The binder covers a stretch of β-sheet on a HicB family protein, along with an acidic loop and one side of a helix. This surface mixes exposed hydrophobic side chains with aspartates and glutamates.

Target sequence: MNAMTYKGYSARVDYDDDDEIFFGRIAGIRDGVSFHSETVAGLKAAFHEAVDDYIETCAKIGKSPQKPYSGNLMLRVDPSVHSKVAMAAEVAGKSLNQWGEEVLREAAEKQIA

Starting antibody Fv: VH: QVQLVQSGAEVKKPGSSVKVSCKASGGNFSRAYISWVRQAPGQGLEYLGWILPIYDRTKYNEKFKGRVTITADKSTSTAYMELSSLRSEDTAVYYCARDAEHDYAGPGLAYWGQGTMVTVSS VL: DVVMTQSPLSLPVTLGQPASISCRSSQSVVKYFGINFLYWFQQRPGQSPRRLIYKASNRDSGVPDRFSGSGSGTDFTLKISRVEAEDVGVYYCMQLAKSPPTFGQGTKLEIK

Co-folded model of the target and the binder:
Amino acid sequence: MNAMTYKGYSARVDYDDDDEIFFGRIAGIRDGVSFHSETVAGLKAAFHEAVDDYIETCAKIGKSPQKPYSGNLMLRVDPSVHSKVAMAAEVAGKSLNQWGEEVLREAAEKQIA
Amino acid sequence: QVQLVQSGAEVKKPGSSVKVSCKASGGNFSRAYISWVRQAPGQGLEYLGWILPIYDRTKYNEKFKGRVTITADKSTSTAYMELSSLRSEDTAVYYCARDAEHDYAGPGLAYWGQGTMVTVSS
Amino acid sequence: DVVMTQSPLSLPVTLGQPASISCRSSQSVVKYFGINFLYWFQQRPGQSPRRLIYKASNRDSGVPDRFSGSGSGTDFTLKISRVEAEDVGVYYCMQLAKSPPTFGQGTKLEIK
């Protein structure tokens, strides 16, 4: 399923059952930009409005709007580490990217959580 | 810059009601959570409830069941909190607060009013 | 209701020294998108509360970088790397993961 996109931004959406409302936020930026709607149709409009307001506010205060991370990550590691990572991925039946993402996700989530 | 300006102090008798206003300037009043929080003298903070003006949707702390009513007037960017059946224990400073701009994922209390002292005495 | 427990409740500190305030919740404060809905407020004497930290670790605009928040799930910490005279006041944590939002008891920070 594709996320909603607008002007190069993507949204993550969740439903709050306690409040019976949809919540969304702009993914992949450090600035906290979120929105809400009671309906799916309104959710798209709220997302577009949130992106437009974010860009406009940035312009008013002389700040460049943050851009989402590309998902490309380049690491320089010791050759022996590279060899071990490549072997571990092969043993797991995964691509280097799949294995590396899983490890990086777990480590980052432990540190952040 | 978001600013919240509250109505003046009130002295009330037990059993009566009080209605405190909170006028917002700046920002997107309609999409922000507007919250009410109180603080009894020398005590901590206690949450009363919130309103989302765009939907006219409210949620209240069950502790105040049936005694608190929160409303908003979008045309004047003003929220109101009414507390009924007042008791001496309701003597407190009452604050309105609202979300940061662009972060409407819940009542985050980014901006606070100056507070309104409500004194309940017989 | 989620109970928020702060420690210590009274925190005398020498100017220029670090301070640390603990906040523990009776339930996880993780909600949508894996975010910790945990907030820190400062109330200087005679003033309204002021938000310092939102979503566990993010400083609000205008908050000095000597303030930092950390933790996840149920255990959270507010740190002041070097206490200044203007830091005197009461500090509250708050959770926003479950209705109603609830505050800790407050920690009174004062200069020795």

All structures and outcomes here come from computation, not measurement. Numbering is sequential along each chain. Binder residues are marked VH or VL, and unmarked residues belong to the target. Each trial modifies the baseline, the best design so far, and only improvements are carried forward.

Trial 1 combines Y to F at position 55 and R to Y at position 57, both in VH. Predicted binding is severely impaired. In the baseline, VH Y55 hydrogen-bonds to H36 and S37, while VH R57 forms a salt bridge with E38. The variant cannot be placed reliably, so blaming the lost hydroxyl or charge is an inference.

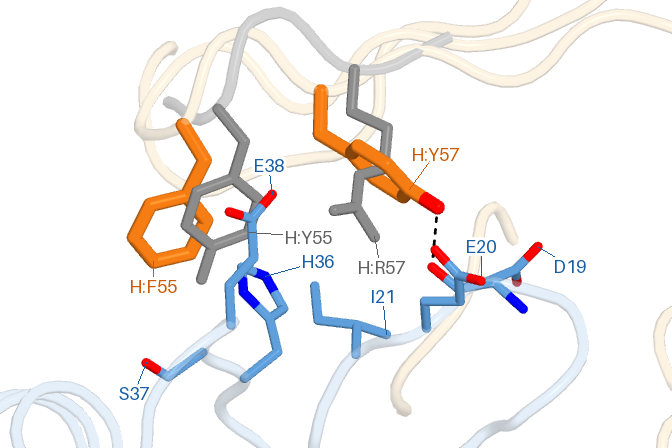
VH Y55 to F and VH R57 to Y near D19, H36, S37 and E38, with old side chains gray, new ones orange and target residues blue. In every panel, a dashed line is a polar contact in that particular model; the description keeps to bonds found in a majority of the models.

Trial 2 pairs R to Y at VH position 57 with Y to N at VL position 32. Modelled binding is much weaker. VL Y32 normally lies against D14 and F23 and hydrogen-bonds to D16. No dependable complex emerges, plausibly because this ring and the charge facing E38 disappear together.

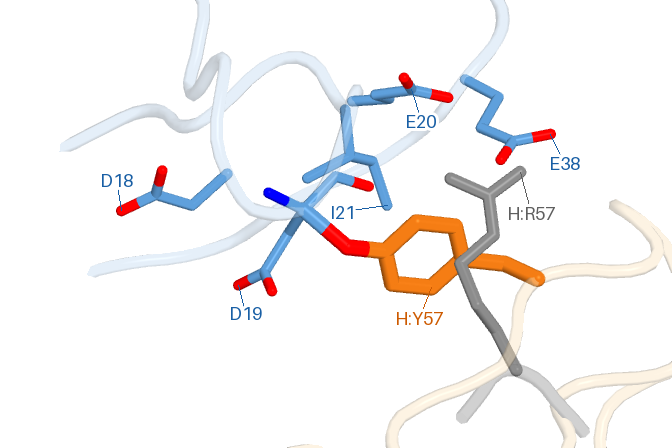
VH R57 to Y beside D19, E20 and E38.

Trial 3 introduces K to T at VH position 59 and F to S at VL position 33. Against the baseline, the binder shows a large loss of predicted affinity. Its placement is uncertain, but threonine cannot reproduce the VH K59 salt bridge to D19, and serine is probably too small to cover R12–D14 and F23–R25 as VL F33 does.

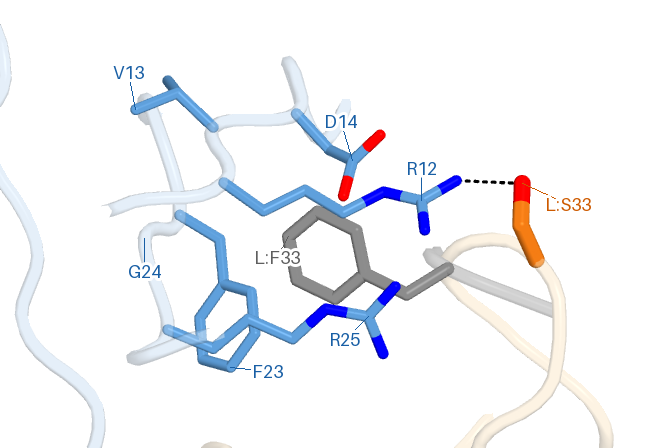
VL F33 to S beside R12–D14 and F23–R25.

Trial 4 makes two VH replacements, Y to A at position 55 and H to S at position 102. Predicted affinity drops sharply. The original side chains lie against H36–E38 and against V33, D53 and T57, respectively. Shortening both probably uncovers these patches, although the model is too uncertain to show new contacts.

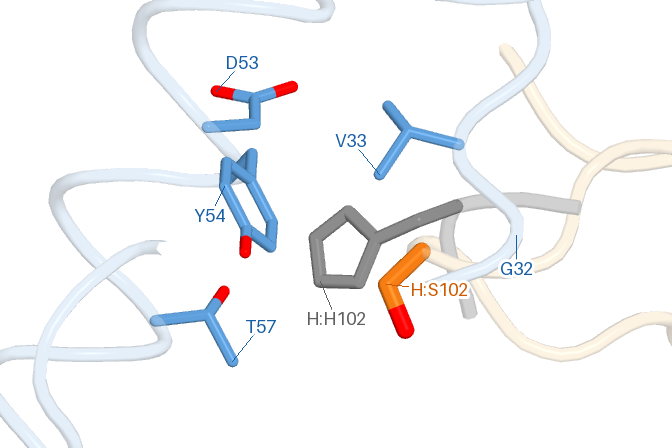
VH H102 to S beside V33, D53 and T57.

Trial 5 applies L to I at VH position 52 and Y to R at VL position 32. Binding is expected to go up, and this variant becomes the baseline. VL R32 still rests against D14 and F23 but trades a hydrogen bond to D16 for a salt bridge. VH I52 only grazes H36, where leucine made fuller contact. Charge pairing is a plausible explanation, though neither replacement is tested alone.

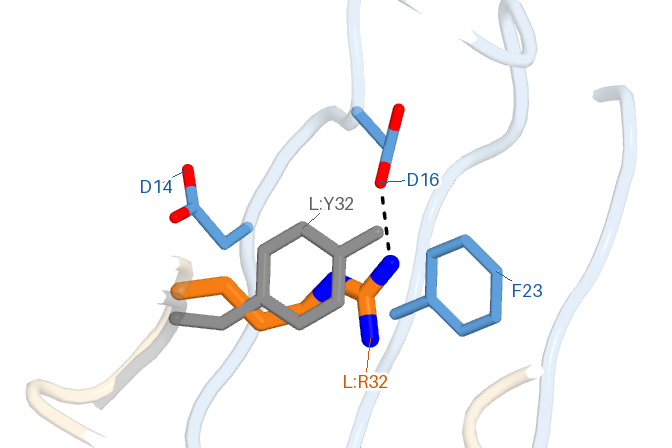
VL Y32 to R beside D14, D16 and F23.

Trial 6 changes R to K at position 57 and A to L at position 105 of VH. The binder is predicted to outbind the baseline, and replaces it. VH K57 preserves the bonds to E38 and the D19 backbone while adding contact with I21. VH L105 loses alanine's backbone hydrogen bond to S34 but settles against F23 and S34. Better hydrophobic coverage may outweigh losses nearby, including the VH D103 bond to S34.

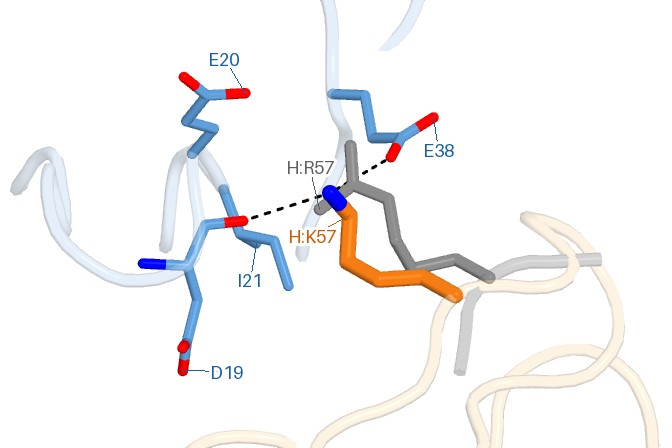
VH R57 to K beside D19, I21 and E38.

Trial 7 combines Y to S at VH position 104 with K to N at VL position 31. In terms of computed binding, the variant is greatly impaired. VH S104 keeps the backbone bond to S34 but lacks tyrosine's contact with F35 and H36. VL N31 finds no stable partner, whereas lysine paired with D16. Either loss could matter.

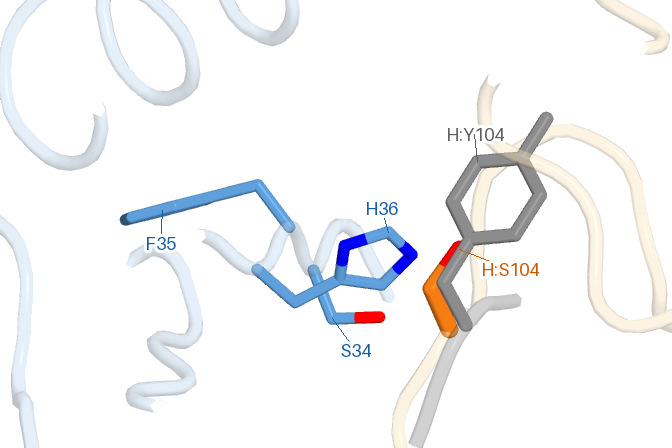
VH Y104 to S beside S34, F35 and H36.

Trial 8 pairs K to N at VH position 57 with F to L at VL position 33. Predicted binding is far weaker. VH N57 gives up the E38 salt bridge and scarcely reaches D19. Of the broad patch under phenylalanine, VL L33 retains only D14, suggesting that hydrophobicity alone cannot substitute for a flat ring.

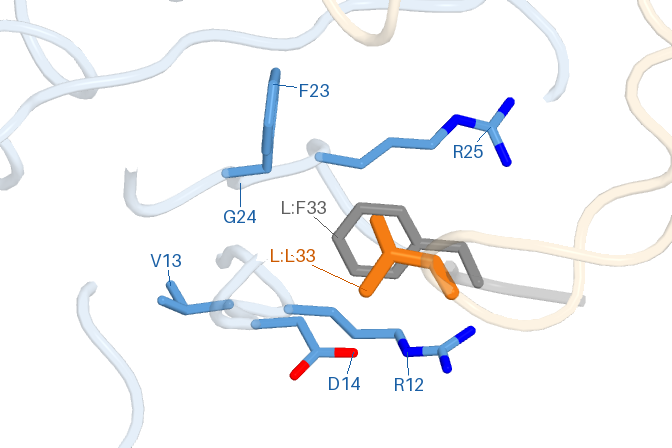
VL F33 to L beside R12–D14 and F23–R25.

Trial 9 introduces Y to F at VH position 55 and F to Y at VL position 33. Relative to the baseline, the binder suffers a large loss of modelled affinity. VH F55 stays against H36–E38 without tyrosine's hydrogen bonds. VL Y33 bonds to the R12 and F23 backbones but no longer packs against V13, F23 or G24. A hydroxyl may thus suit the first site and disturb the second, though the effects are not separated.

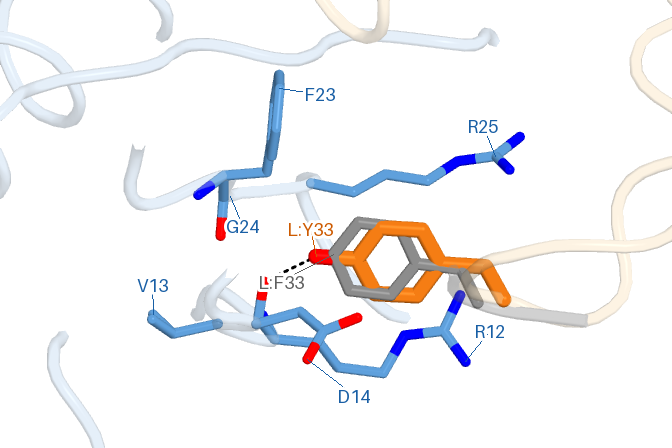
VL F33 to Y beside R12–D14 and F23–R25.

Trial 10 changes R to Y at position 31 and I to A at position 52 of VH. Predicted affinity goes down. VH Y31 keeps the backbone bond to H36 and gains contact with F35 and H36, but forfeits arginine's salt bridge to E49. VH A52 loses isoleucine's marginal contacts. The new aromatic packing apparently fails to compensate.

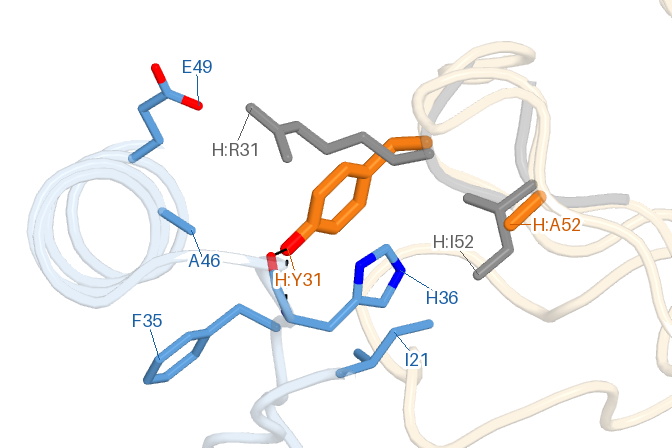
VH R31 to Y and VH I52 to A beside I21, F35, H36 and E49.

Trial 11 applies I to V at position 52 and Y to N at position 55 of VH. Binding is expected to fall steeply. VH V52 makes firmer contact with H36 than isoleucine does. VH N55, however, offers only a hydrogen bond to E38 in place of tyrosine's packing and bonds along H36–E38, which seems the likelier cause.

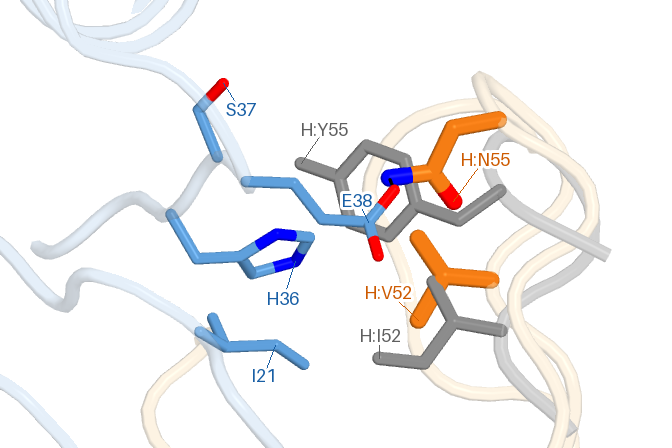
VH Y55 to N and VH I52 to V beside I21 and H36–E38.

Trial 12 makes two VH replacements, Y to F at position 33 and H to L at position 102. The binder surpasses the baseline in predicted binding, and both are kept. VH F33 rests on F23, which tyrosine only brushed. VH L102 retains the backbone bonds to S34 and, although histidine's hydrogen bond to D53 is gone, extends its packing from D53 to Y54 and T57. Nonpolar fit may improve at either site.

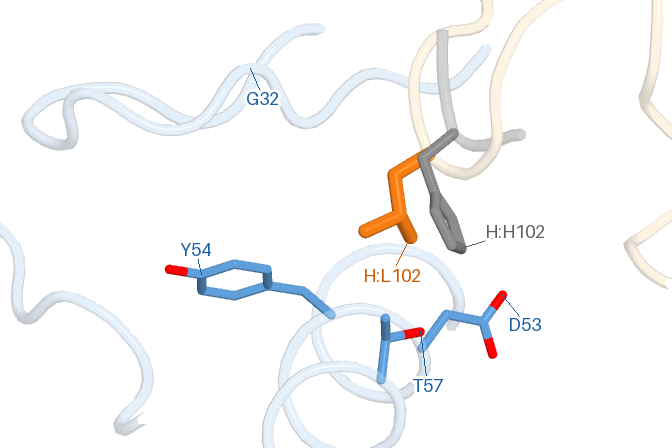
VH H102 to L beside D53, Y54 and T57.

Trial 13 combines N to H at position 28 and Y to W at position 55 of VH. Modelled binding is badly impaired. Either residue at VH position 28 merely skims D53. VH W55 still covers H36–E38 and bonds to the H36 side chain, but misses the H36 and S37 backbones, suggesting that those bonds matter more than ring size.

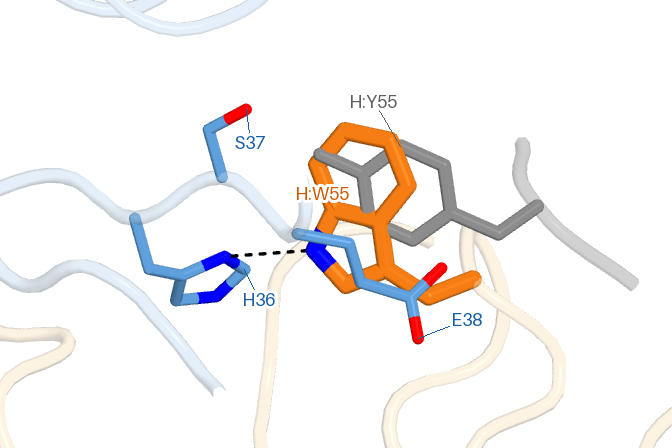
VH Y55 to W beside H36, S37 and E38.

Trial 14 pairs Y to R at position 55 with L to H at position 105, both in VH. Computed binding is much weaker. VH R55 keeps the bonds to H36 but not to S37, and forms no salt bridge with E38. VH H105 gains hydrogen bonds to S34 and contact with R25 while leaving F23. These additions apparently do not offset the losses.

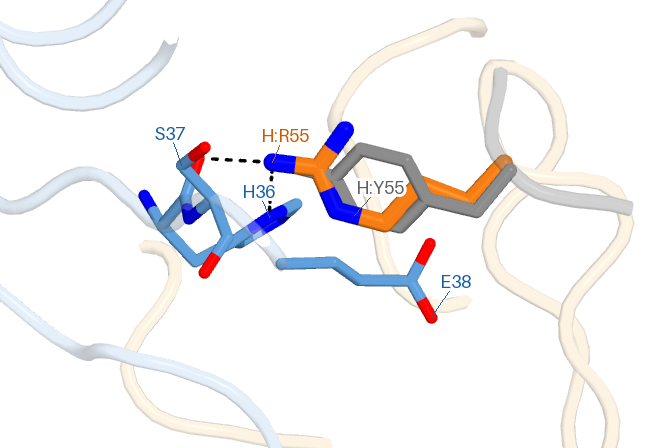
VH Y55 to R beside H36, S37 and E38.

Trial 15 introduces L to F at VH position 102 and F to S at VL position 33. Compared with the baseline, the binder shows a large loss of predicted affinity. VH F102 preserves leucine's contacts and adds V33, whereas VL S33 abandons the strand patch except for a slight touch on R25. This points to the VL replacement without isolating it.

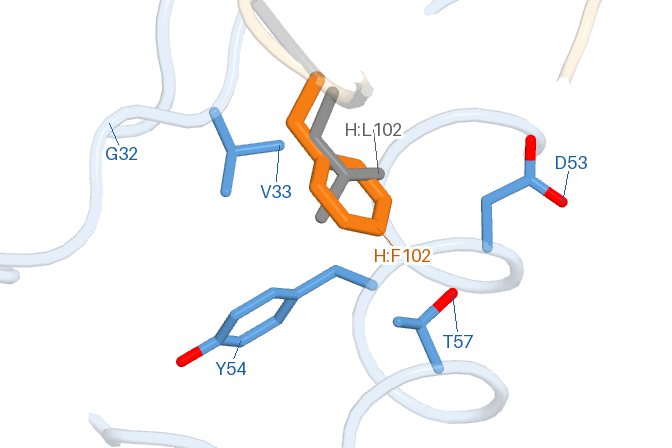
VH L102 to F beside V33, D53, Y54 and T57.

The best design overall comes from trial 12 and carries VH F33, VH I52, VH K57, VH L102, VH L105 and VL R32. Its interface is confidently modelled, and its predicted binding is far better than that of the start.

Final sequence: VH: QVQLVQSGAEVKKPGSSVKVSCKASGGNFSRAFISWVRQAPGQGLEYLGWIIPIYDKTKYNEKFKGRVTITADKSTSTAYMELSSLRSEDTAVYYCARDAELDYLGPGLAYWGQGTMVTVSS VL: DVVMTQSPLSLPVTLGQPASISCRSSQSVVKRFGINFLYWFQQRPGQSPRRLIYKASNRDSGVPDRFSGSGSGTDFTLKISRVEAEDVGVYYCMQLAKSPPTFGQGTKLEIK

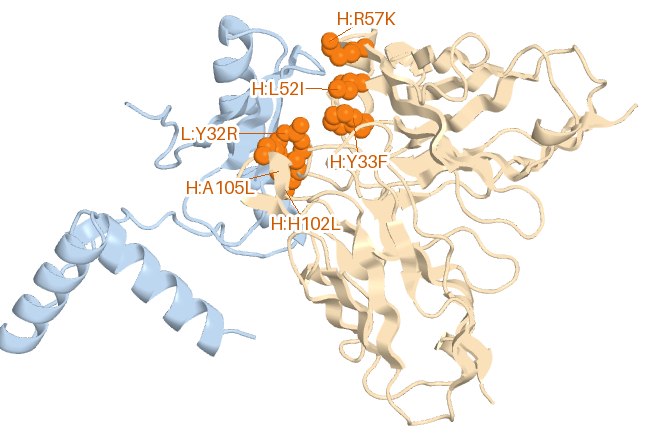
The whole final complex, with the target pale blue, the binder pale orange and side chains that differ from the start as orange spheres.

The predictions favor positive side chains facing the target's acids: VH R31 at E49, VH K57 at E38, VH K59 at D19, and VL K31 and VL R32 at D16. They also favor nonpolar packing, with VH F33 and VH L105 on F23 and VH L102 against the helix, while the backbones of VH L102 and VH Y104 bond to S34. Tyrosine is preferred at VH position 55, where it bonds to both the H36 and S37 backbones, and phenylalanine at VL position 33, where it spans neighboring strands. Because replacements come in pairs, these individual preferences remain inferences. The predictions disfavor removing the positive charges, shrinking VH Y104, or exchanging VH Y55 or VL F33, even for a similar aromatic residue.